The site on this bacterial acyltransferase posed a problem of mixed chemistry. Its strands and loops were rich in carboxylates, interspersed with arginines, glycines, prolines and aromatic rings. An antibody Fv had to cover this surface while compensating the charged groups it shielded from water.

Target sequence: MNDLTNHRSDYKNISDFPANVQIGSNTIVMGNLAFKRFHSHRERGLIIGDNCTMDGVHFDIGEKGQVEIGDYCYFTNAVLLCELELRIGSYVVIGWNATLTDTDFHPIAPAERIADAIACSPLGKTLPRPEIVKRPVVIEDGVWIGPNATILKGVHIGAGALVEAGAMVSRDVPPRSRVMGNPAQIIGEV

Starting Fv: VH: EVHLQQSGPELVKPGASVKMSCKTSGYDFTEYHIHWMKQSHGKSLEWIGGIYPKSGYATYNQKFKVRATLTVGRSSSTAYMDLRSLTSEDSAVYYCVRKPPFSSSGNEVWGAGTTVTVSS VL: DIVLTQSPGSLTVSLGQRATISCRASESNILILLRNIHWYQQKPGQSPKLLIYRTSRLQFGIPARFNGSGSGTDFALTINPVEADDVATYFCQQTFLGLMTFGGGTKLEIK

Folding the sequences together gives this model.
Amino acid sequence: MNDLTNHRSDYKNISDFPANVQIGSNTIVMGNLAFKRFHSHRERGLIIGDNCTMDGVHFDIGEKGQVEIGDYCYFTNAVLLCELELRIGSYVVIGWNATLTDTDFHPIAPAERIADAIACSPLGKTLPRPEIVKRPVVIEDGVWIGPNATILKGVHIGAGALVEAGAMVSRDVPPRSRVMGNPAQIIGEV
Amino acid sequence: EVHLQQSGPELVKPGASVKMSCKTSGYDFTEYHIHWMKQSHGKSLEWIGGIYPKSGYATYNQKFKVRATLTVGRSSSTAYMDLRSLTSEDSAVYYCVRKPPFSSSGNEVWGAGTTVTVSS
Amino acid sequence: DIVLTQSPGSLTVSLGQRATISCRASESNILILLRNIHWYQQKPGQSPKLLIYRTSRLQFGIPARFNGSGSGTDFALTINPVEADDVATYFCQQTFLGLMTFGGGTKLEIK
């Protein structure tokens, strides 16, 4: 059995990384769905530094999206939704089921939402999606994002901050701060 | 071209305050940190603090925390440092530095420095 | 706090020779200290100039004769071959969670 002798396989298919994905030394990317929604046309669509572990991460990067990740990061089952820009430093830990998004997912206005639903339907496969608000997200070095947390568009999380499990972060977080809740509030320092 | 224009020399007396400026151009002021460094004559550099212009949140070296205040004017793309209660040990060149928000990037730009002289 | 100790304090070499400057960190959390030492050159009357970042990566526009290395608590900047333009003071620097410290500096002179 040929597959039984390959105990190093992290993927179920034989595809290489997309041409515009750059992976640093000793970095591990696991999960067969990592690039299912990777559509970046940027020259550097995804850059991951050295000594990272990306376990079950979804790199949902739109045509104009770019994601940069530093060194010594450890993400587990996170969703990185990027239509514009997501910049993540080094020594960042992201717990399972966390979502980072630089976009509103769908338009706020009901008429535009109807158009988007049609464009995403099987019958709308040739229709462009309406414009959806997007704002860059920045996660500085040493940030810990707890499980099930959500980081919304335009948020900047300062170095060494702790985002508690389940937090909904809609505002910038100061360095070395601890935030909790929905909407997330500063509850202390770390 | 990215450029950081620092304010001119300051001559002040002990106990006074000084407010220096760092006017930036050639990039989006809100995308990078501005850090401030002190260098006494013939000595090494000391980090004073850094500020993220978008939020105005600042981090300080504990040594300077009670005497230094970092601020920004977003409309003028200018960073400021107010240093209070000066002594002769504060005589130094003070640099502003644009740095990316994380240390894994080498993309930084230094100002030419502001010389502060504290004399009695 | 991490203290960076540079040695030597000054160094005199001949043109074309190798110069090595050491930087030792006061503590080693190997996960924190890996690849976070930076090297700066400062010529008299000028601002510091970044040479090497993340221990071993050349800054854009810096000649390959500058080389950074090290791990754990011990780091080095090597200049080989030394040229006349290299007369300067050299500083190591580290960043931890946005907090920065510098070494004491090493003055390089040519015989």
């Amino acid at each position: 059995m040929n597959d039984l002798t390959n105990h190093r396989s992290d993927y179920k298919n034989i595809s290489d990384f997309p041409a515009n994905v750059q992976i640093g030394s000793n970095t591990i990317v696991m999960g067969n769905l990592a690039f299912k929604r990777f559509h970046s046309h940027r020259e550097r669509g995804l850059i991951i530094g050295d000594n990272c572990t990306m376990d079950g991460v979804h790199f949902d990067i739109g045509e104009k999206g770019q994601v940069e990740i530093g060194d010594y990061c450890y993400f587990t089952n996170a969703v990185l939704l990027c239509e514009l820009e997501l910049r993540i430093g080094s020594y960042v830990v992201i717990g399972w089921n966390a979502t980072l998004t630089d976009t509103d997912f769908h338009p706020i206005a009901p008429a535009e939402r109807i158009a988007d639903a049609i464009a995403c339907s099987p019958l709308g496969k040739t229709l462009p999606r309406p414009e959806i608000v997007k704002r860059p997200v920045v996660i500085e070095d040493g940030v810990w994002i707890g499980p099930n947390a959500t980081i919304l568009k335009g948020v900047h999380i300062g170095a060494g901050a702790l985002v508690e499990a389940g937090a909904m972060v809609s505002r910038d977080v100061p360095p070395r701060s601890r935030v909790m809740g929905n909407p997330a509030q500063i509850i202390g320092e770390v | 071209e990215v450029h950081l224009q620092q304010s001119g020399p300051e001559l002040v007396k002990p106990g006074a305050s000084v407010k220096m400026s760092c006017k930036t151009s050639g990039y989006d002021f809100t995308e990078y940190h501005i850090h401030w460094m002190k260098q006494s004559h013939g000595k090494s550099l000391e980090w004073i603090g850094g500020i993220y212009p978008k939020s105005g949140y600042a981090t300080y070296n504990q040594k300077f925390k009670v005497r230094a205040t970092l601020t920004v004017g977003r409309s003028s793309s200018t960073a400021y440092m107010d240093l209070r209660s000066l002594t002769s040990e504060d005589s130094a060149v003070y640099y502003c530095v644009r740095k990316p928000p994380f240390s894994s990037s080498g993309n930084e730009v230094w100002g030419a420095g502001t010389t502060v002289t504290v004399s009695s | 706090d991490i203290v960076l100790t540079q040695s030597p304090g000054s160094l005199t070499v001949s043109l074309g020779q190798r110069a090595t400057i050491s930087c030792r960190a006061s503590e080693s959390n190997i996960l924190i200290l890996l690849r976070n030492i930076h090297w700066y050159q400062q010529k008299p009357g000028q601002s510091p100039k970044l040479l090497i970042y993340r221990t071993s990566r050349l800054q854009f526009g810096i000649p390959a004769r500058f080389n950074g290395s090290g791990s754990g608590t011990d780091f080095a900047l090597t200049i080989n071959p030394v040229e006349a333009d290299d007369v300067a003071t050299y500083f190591c620097q580290q960043t931890f969670l946005g907090l920065m410290t510098f070494g004491g500096g090493t003055k390089l002179e040519i015989k």

All structures were modelled, and the effect of each change on binding was computed rather than measured. Residues are numbered sequentially along each chain, not by an antibody convention. Each step altered the incumbent, the best design up to that point.

## Step 1: heavy-chain P100D and light-chain M100L

Neither Pro100 in CDR-H3 nor Met100 in CDR-L3 had a stable contact with the target. Once P100D and M100L were in the sequence, predicted affinity was higher, and the variant became the incumbent.

Asp100 formed a salt bridge with target Arg87, while Leu100 made no lasting contact. A backbone hydrogen bond to target Tyr91 passed from light-chain Ile32 to Leu33. Pairing a basic residue on this acidic surface plausibly helped, although the two changes were not separated.

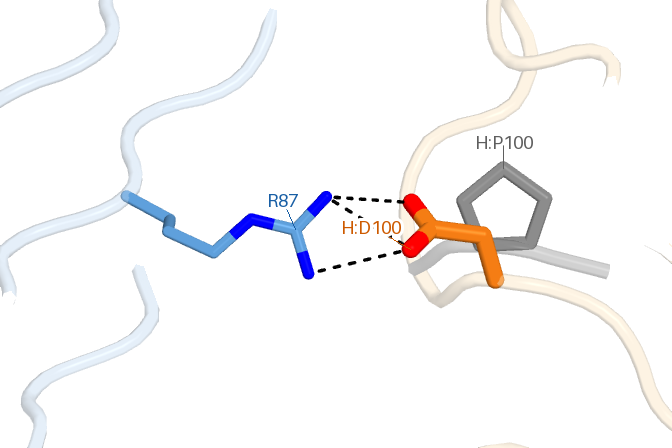
Heavy-chain P100D is shown with target Arg87, the old side chain in gray, the new in orange and target residues in blue. Each close-up shows one of several predicted models, with close polar atoms joined by dashes; the description keeps to bonds found in a majority of the models.

## Step 2: heavy-chain H33R and light-chain L34I

His33 in CDR-H1 hydrogen-bonded to target Glu140, and Leu34 in CDR-L1 lay against target Tyr91, bonding to it through the backbone. Per the model, H33R with L34I probably impaired recognition of the target, and the pair was dropped.

Arg33 made a salt bridge with Glu140, and Ile34 kept the packing but lost the hydrogen bond. Despite its complementary charge, arginine may have fitted this position less well than the compact imidazole.

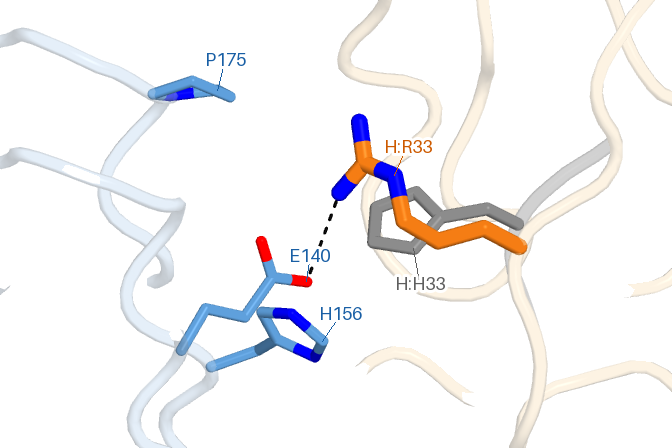
Heavy-chain H33R is shown with target Glu140, His156 and Pro175.

## Step 3: heavy-chain H33T and P101G

His33 bonded to target Glu140, while Pro101 in CDR-H3 rested on target Val138, Glu140 and His156. Variant H33T/P101G behaved in the model as a severely compromised binder and was discarded.

Thr33 only grazed His156, and Gly101 hardly reached Glu140. The Fv shifted, gaining some contacts but losing others, including the salt bridge from heavy-chain Lys54 to target Asp172. Removing two partners of Glu140 while loosening the loop probably unseated it.

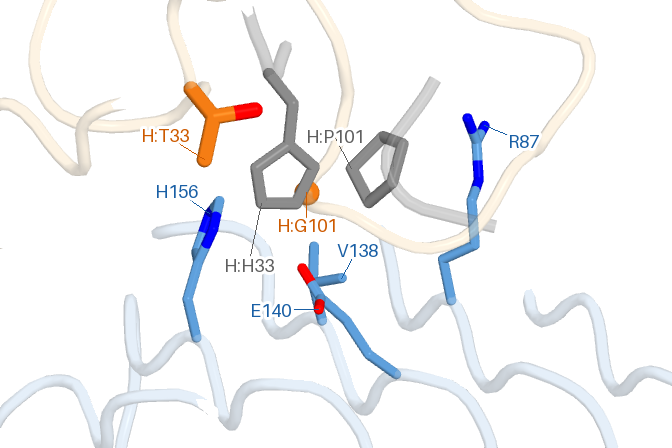
Heavy-chain P101G and H33T are shown with target Arg87, Val138, Glu140 and His156.

## Step 4: heavy-chain F29L and S103R

Phe29 in CDR-H1 had no persistent target contact, whereas Ser103 in CDR-H3 hydrogen-bonded to target Asp141. The F29L/S103R variant showed much poorer predicted binding and was not retained.

Arg103 formed a salt bridge with Asp141, and Leu29 stayed out of the interface, so the contacts did not explain the loss. Arginine may have crowded a space suited to a small hydroxyl, or leucine may have weakened the internal support of CDR-H1.

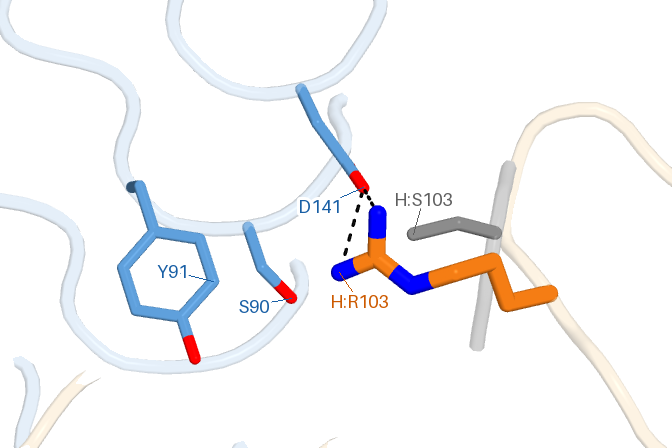
Heavy-chain S103R is shown with target Ser90, Tyr91 and Asp141.

## Step 5: heavy-chain Y52F and Y57R

In CDR-H2, Tyr52 packed against and hydrogen-bonded to target His156, and Tyr57 covered target Val173 and Pro174. With Y52F and Y57R in the sequence, computed affinity was far lower, and the incumbent stood.

Phe52 kept the packing without the hydrogen bond, and Arg57 retained only Pro174. Aromatic rings pack well against proline and valine, so replacing the ring at 57 with a flexible cation was a plausible, though unisolated, cause.

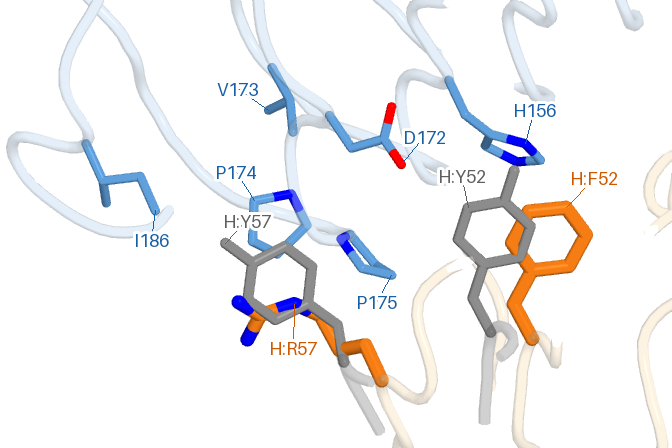
Heavy-chain Y57R and Y52F are shown with target His156, Asp172, Val173, Pro174 and Pro175.

## Step 6: heavy-chain F102L

Phe102 in CDR-H3 lay across target Arg87, Ile88, Gly89, Val138 and Glu140. According to the model, F102L probably enhanced recognition, and it was carried forward.

Leu102 kept all these contacts except Val138. Heavy-chain Tyr57 gained target Pro175, and light-chain Leu34 lost its bond to target Tyr91. The improvement belonged to this single change, perhaps because a smaller hydrophobic side chain settled more easily against the strand.

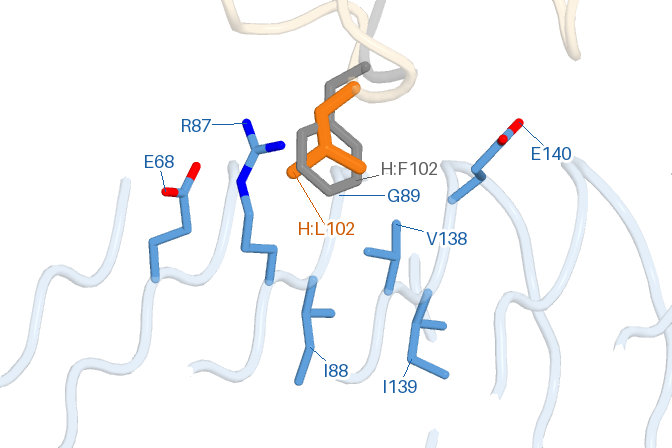
Heavy-chain F102L is shown with target Arg87, Ile88, Gly89, Val138 and Glu140.

## Step 7: light-chain G98T

Gly98 in CDR-L3 only brushed target Ala159. Variant G98T was predicted to bind about as well as the incumbent, which remained in place.

Thr98 packed against target Pro175, but neighbouring Leu97 lost a backbone hydrogen bond to target Arg176. The two effects may have cancelled.

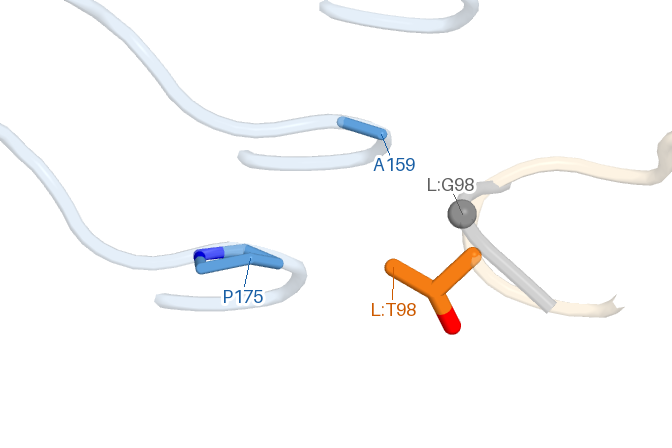
Light-chain G98T is shown with target Ala159 and Pro175.

## Step 8: heavy-chain E31K, Y52D and Y57F

Glu31 in CDR-H1 had no stable partner, Tyr52 still engaged target His156, and Tyr57 lay on target Pro174 and Pro175. The E31K/Y52D/Y57F variant showed better computed binding and replaced the incumbent.

Lys31 formed a salt bridge with target Glu85, and Phe57 covered target Asp172, Val173 and Pro174. Asp52 gave up the His156 contacts and sat near target Glu140 and Asp172, a nominally repulsive arrangement. The new ion pair and repositioned ring may have outweighed that cost; Tyr52 was evidently dispensable in this combination.

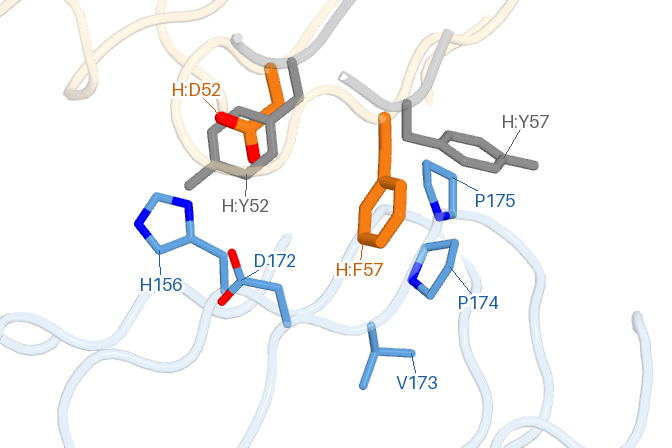
Heavy-chain Y57F and Y52D are shown with target His156, Asp172, Val173, Pro174 and Pro175.

## Step 9: heavy-chain T59W and light-chain R35V

Thr59 in CDR-H2 skimmed target Pro175 and Arg176, and Arg35 in CDR-L1 leaned on target Tyr72. After T59W and R35V were introduced, predicted affinity was essentially unchanged, and neither was kept.

Trp59 scarcely met Pro175, and Val35 only grazed target Tyr91. Both positions seemed peripheral, since added bulk at one bought no real contact and lost charge at the other brought no evident penalty.

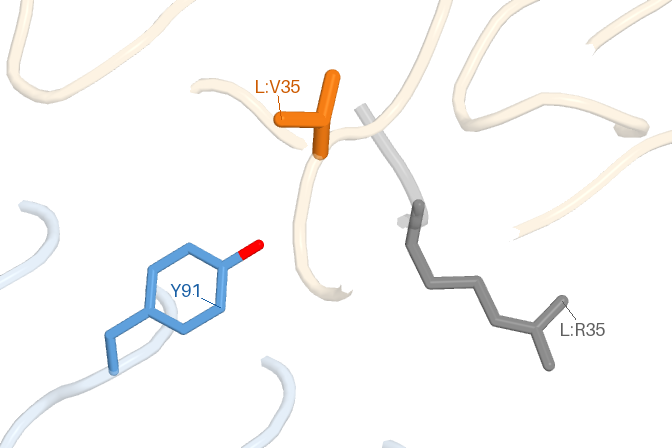
Light-chain R35V is shown with target Tyr91, the old binder superposed on the new pose.

## Step 10: heavy-chain S55K and S104N, light-chain R54Y

Ser55 in CDR-H2 packed against target Asp172, Ser104 in CDR-H3 lightly touched target Gly70 and Ser90, and Arg54 in CDR-L2 bridged to target Asp50 and Asp71. Per the model, the three changes probably left recognition intact, and the incumbent was retained.

Lys55 and Asn104 reproduced the old contacts. Tyr54 packed against Asp71 and hydrogen-bonded to it and Ser90, which may have compensated for the lost salt bridges.

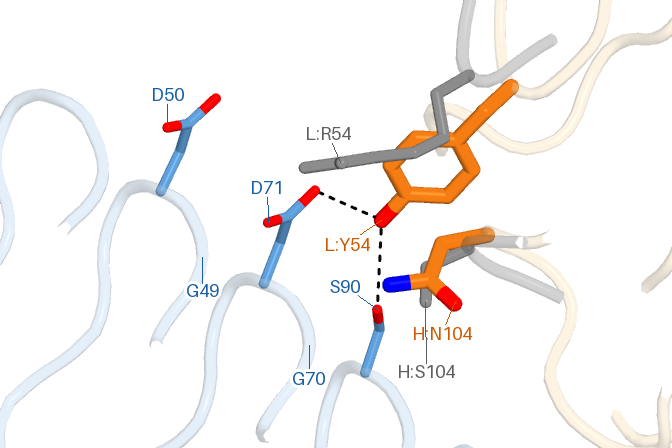
Light-chain R54Y and heavy-chain S104N are shown with target Asp50, Gly70, Asp71 and Ser90.

## Step 11: heavy-chain K54S, light-chain L33V and L97D

Lys54 in CDR-H2 bonded to the backbone of target Gly154, packed against His156 and paired with Asp172. Leu33 in CDR-L1 grazed target Tyr91, and Leu97 in CDR-L3 skimmed target residues including Asp141 and Arg176. The triple variant behaved computationally as a much weaker binder and was set aside.

Ser54 barely reached His156 and Asp172, and Val33 lost contact. Asp97 gained a salt bridge with Arg176. The likeliest cause was the loss of reach at position 54, although another carboxylate near this acidic surface could have contributed.

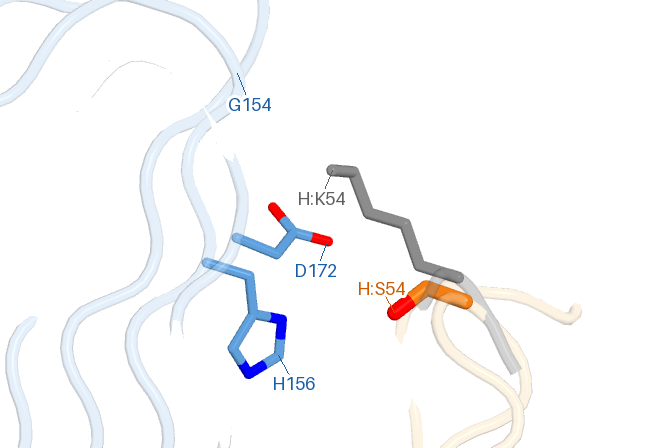
Heavy-chain K54S is shown with target Gly154, His156 and Asp172.

## Step 12: heavy-chain D52S and L102V, light-chain L33M

Asp52 lay near target Glu140 and Asp172, Leu102 contacted target Glu68, Arg87, Ile88, Gly89 and Glu140, and Leu33 grazed target Tyr91. The D52S/L102V/L33M variant showed about the same predicted binding and was not adopted.

Ser52 and Met33 made no stable contacts, and Val102 held only Arg87 through Gly89. Relief of charge repulsion may have offset the reduced packing.

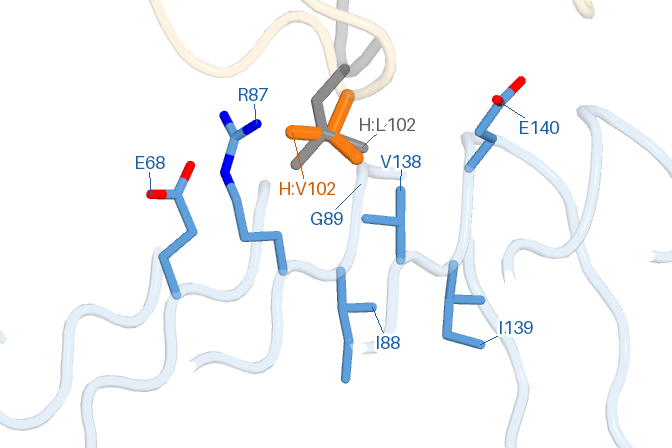
Heavy-chain L102V is shown with target Glu68, Arg87, Ile88, Gly89 and Glu140.

## Step 13: heavy-chain S103T and light-chain I32T

Ser103 hydrogen-bonded to target Asp141, while Ile32 in CDR-L1 had no lasting contact. Once S103T and I32T were in place, modelled affinity was about the same, so the incumbent stayed.

Thr103 preserved the bond and added packing against Asp141; Thr32 remained unengaged. Together with step 4, this suggested that position 103 suited a small hydroxyl.

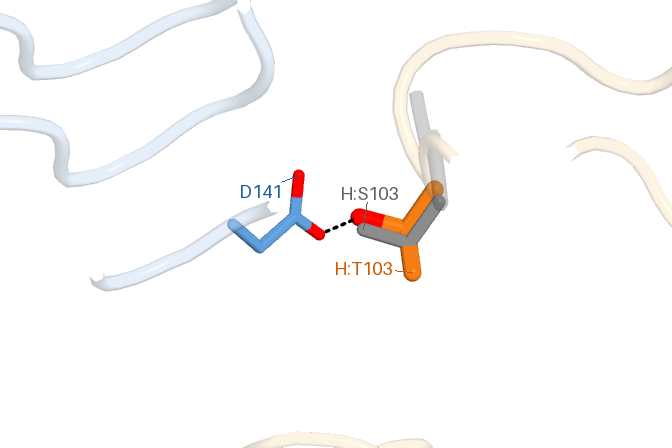
Heavy-chain S103T is shown with target Asp141.

## Step 14: heavy-chain F57Y and T59F, light-chain L34A

Phe57 covered target Asp172, Val173 and Pro174, Thr59 skimmed target Pro175 and Arg176, and Leu34 now only brushed target Tyr91. The model indicated that these changes probably preserved recognition, and none was carried forward.

Tyr57 moved onto Pro174 and Pro175, while Phe59 and Ala34 made no stable contact. Either aromatic ring apparently served against the prolines.

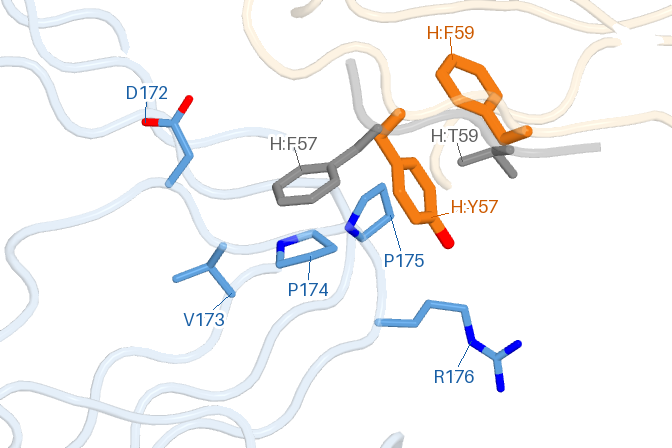
Heavy-chain F57Y and T59F are shown with target Asp172, Val173, Pro174, Pro175 and Arg176.

## Step 15: heavy-chain K54Y and S104R, light-chain R57E

Lys54 engaged target Gly154, His156 and Asp172, Ser104 lightly touched target Gly70 and Ser90, and Arg57 in CDR-L2 paired with target Asp50. Variant K54Y/S104R/R57E behaved in the model as an improved binder and became the incumbent.

Tyr54 lost the salt bridge but kept the Gly154 backbone bond and packed against all three residues. Arg104 packed against Gly70 and paired with target Asp71, while Glu57 made no stable contact. These gains, which could not be apportioned, plausibly outweighed the lost ion pairs. Position 54 thus appeared to need reach and a hydrogen-bond donor more than charge.

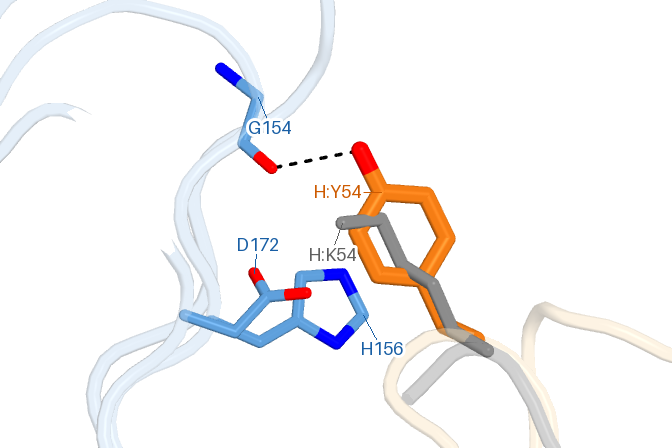
Heavy-chain K54Y is shown with target Gly154, His156 and Asp172.

## The resulting design

The best design came from step 15 and also carried the changes of steps 1, 6 and 8. It was predicted to bind far better than the starting Fv, with a confidently modelled interface.

Final Fv: VH: EVHLQQSGPELVKPGASVKMSCKTSGYDFTKYHIHWMKQSHGKSLEWIGGIDPYSGFATYNQKFKVRATLTVGRSSSTAYMDLRSLTSEDSAVYYCVRKDPLSRSGNEVWGAGTTVTVSS VL: DIVLTQSPGSLTVSLGQRATISCRASESNILILLRNIHWYQQKPGQSPKLLIYRTSELQFGIPARFNGSGSGTDFALTINPVEADDVATYFCQQTFLGLLTFGGGTKLEIK

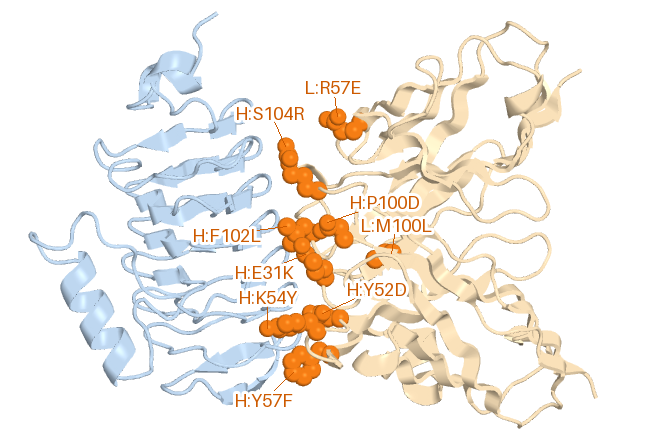
The final complex is shown with the target in pale blue, the binder in pale orange and side chains that differ from the start as orange spheres.

The predictions favored an interface carried mainly by the heavy chain. In CDR-H3, this meant aspartate at 100 for target Arg87, proline at 101 against Glu140, a modest aliphatic residue at 102 over Arg87 through Gly89, and a small hydroxyl at 103 for Asp141. They also favored heavy-chain His33 for Glu140, a long donor at 54 reaching Gly154, and an aromatic ring at 57 over Pro174. Heavy-chain Lys31 and Arg104, paired with target Glu85 and Asp71, each arrived within an improved combination. The light chain was more tolerant, with arginine or tyrosine at 54 serving target Asp71.

The combinations that fared poorly argued against arginine at heavy-chain 33, 57 or 103, and against shrinking heavy-chain 33, 54 or 101. In these models, a new salt bridge was no assurance of stronger binding, especially where it displaced a well-fitted contact.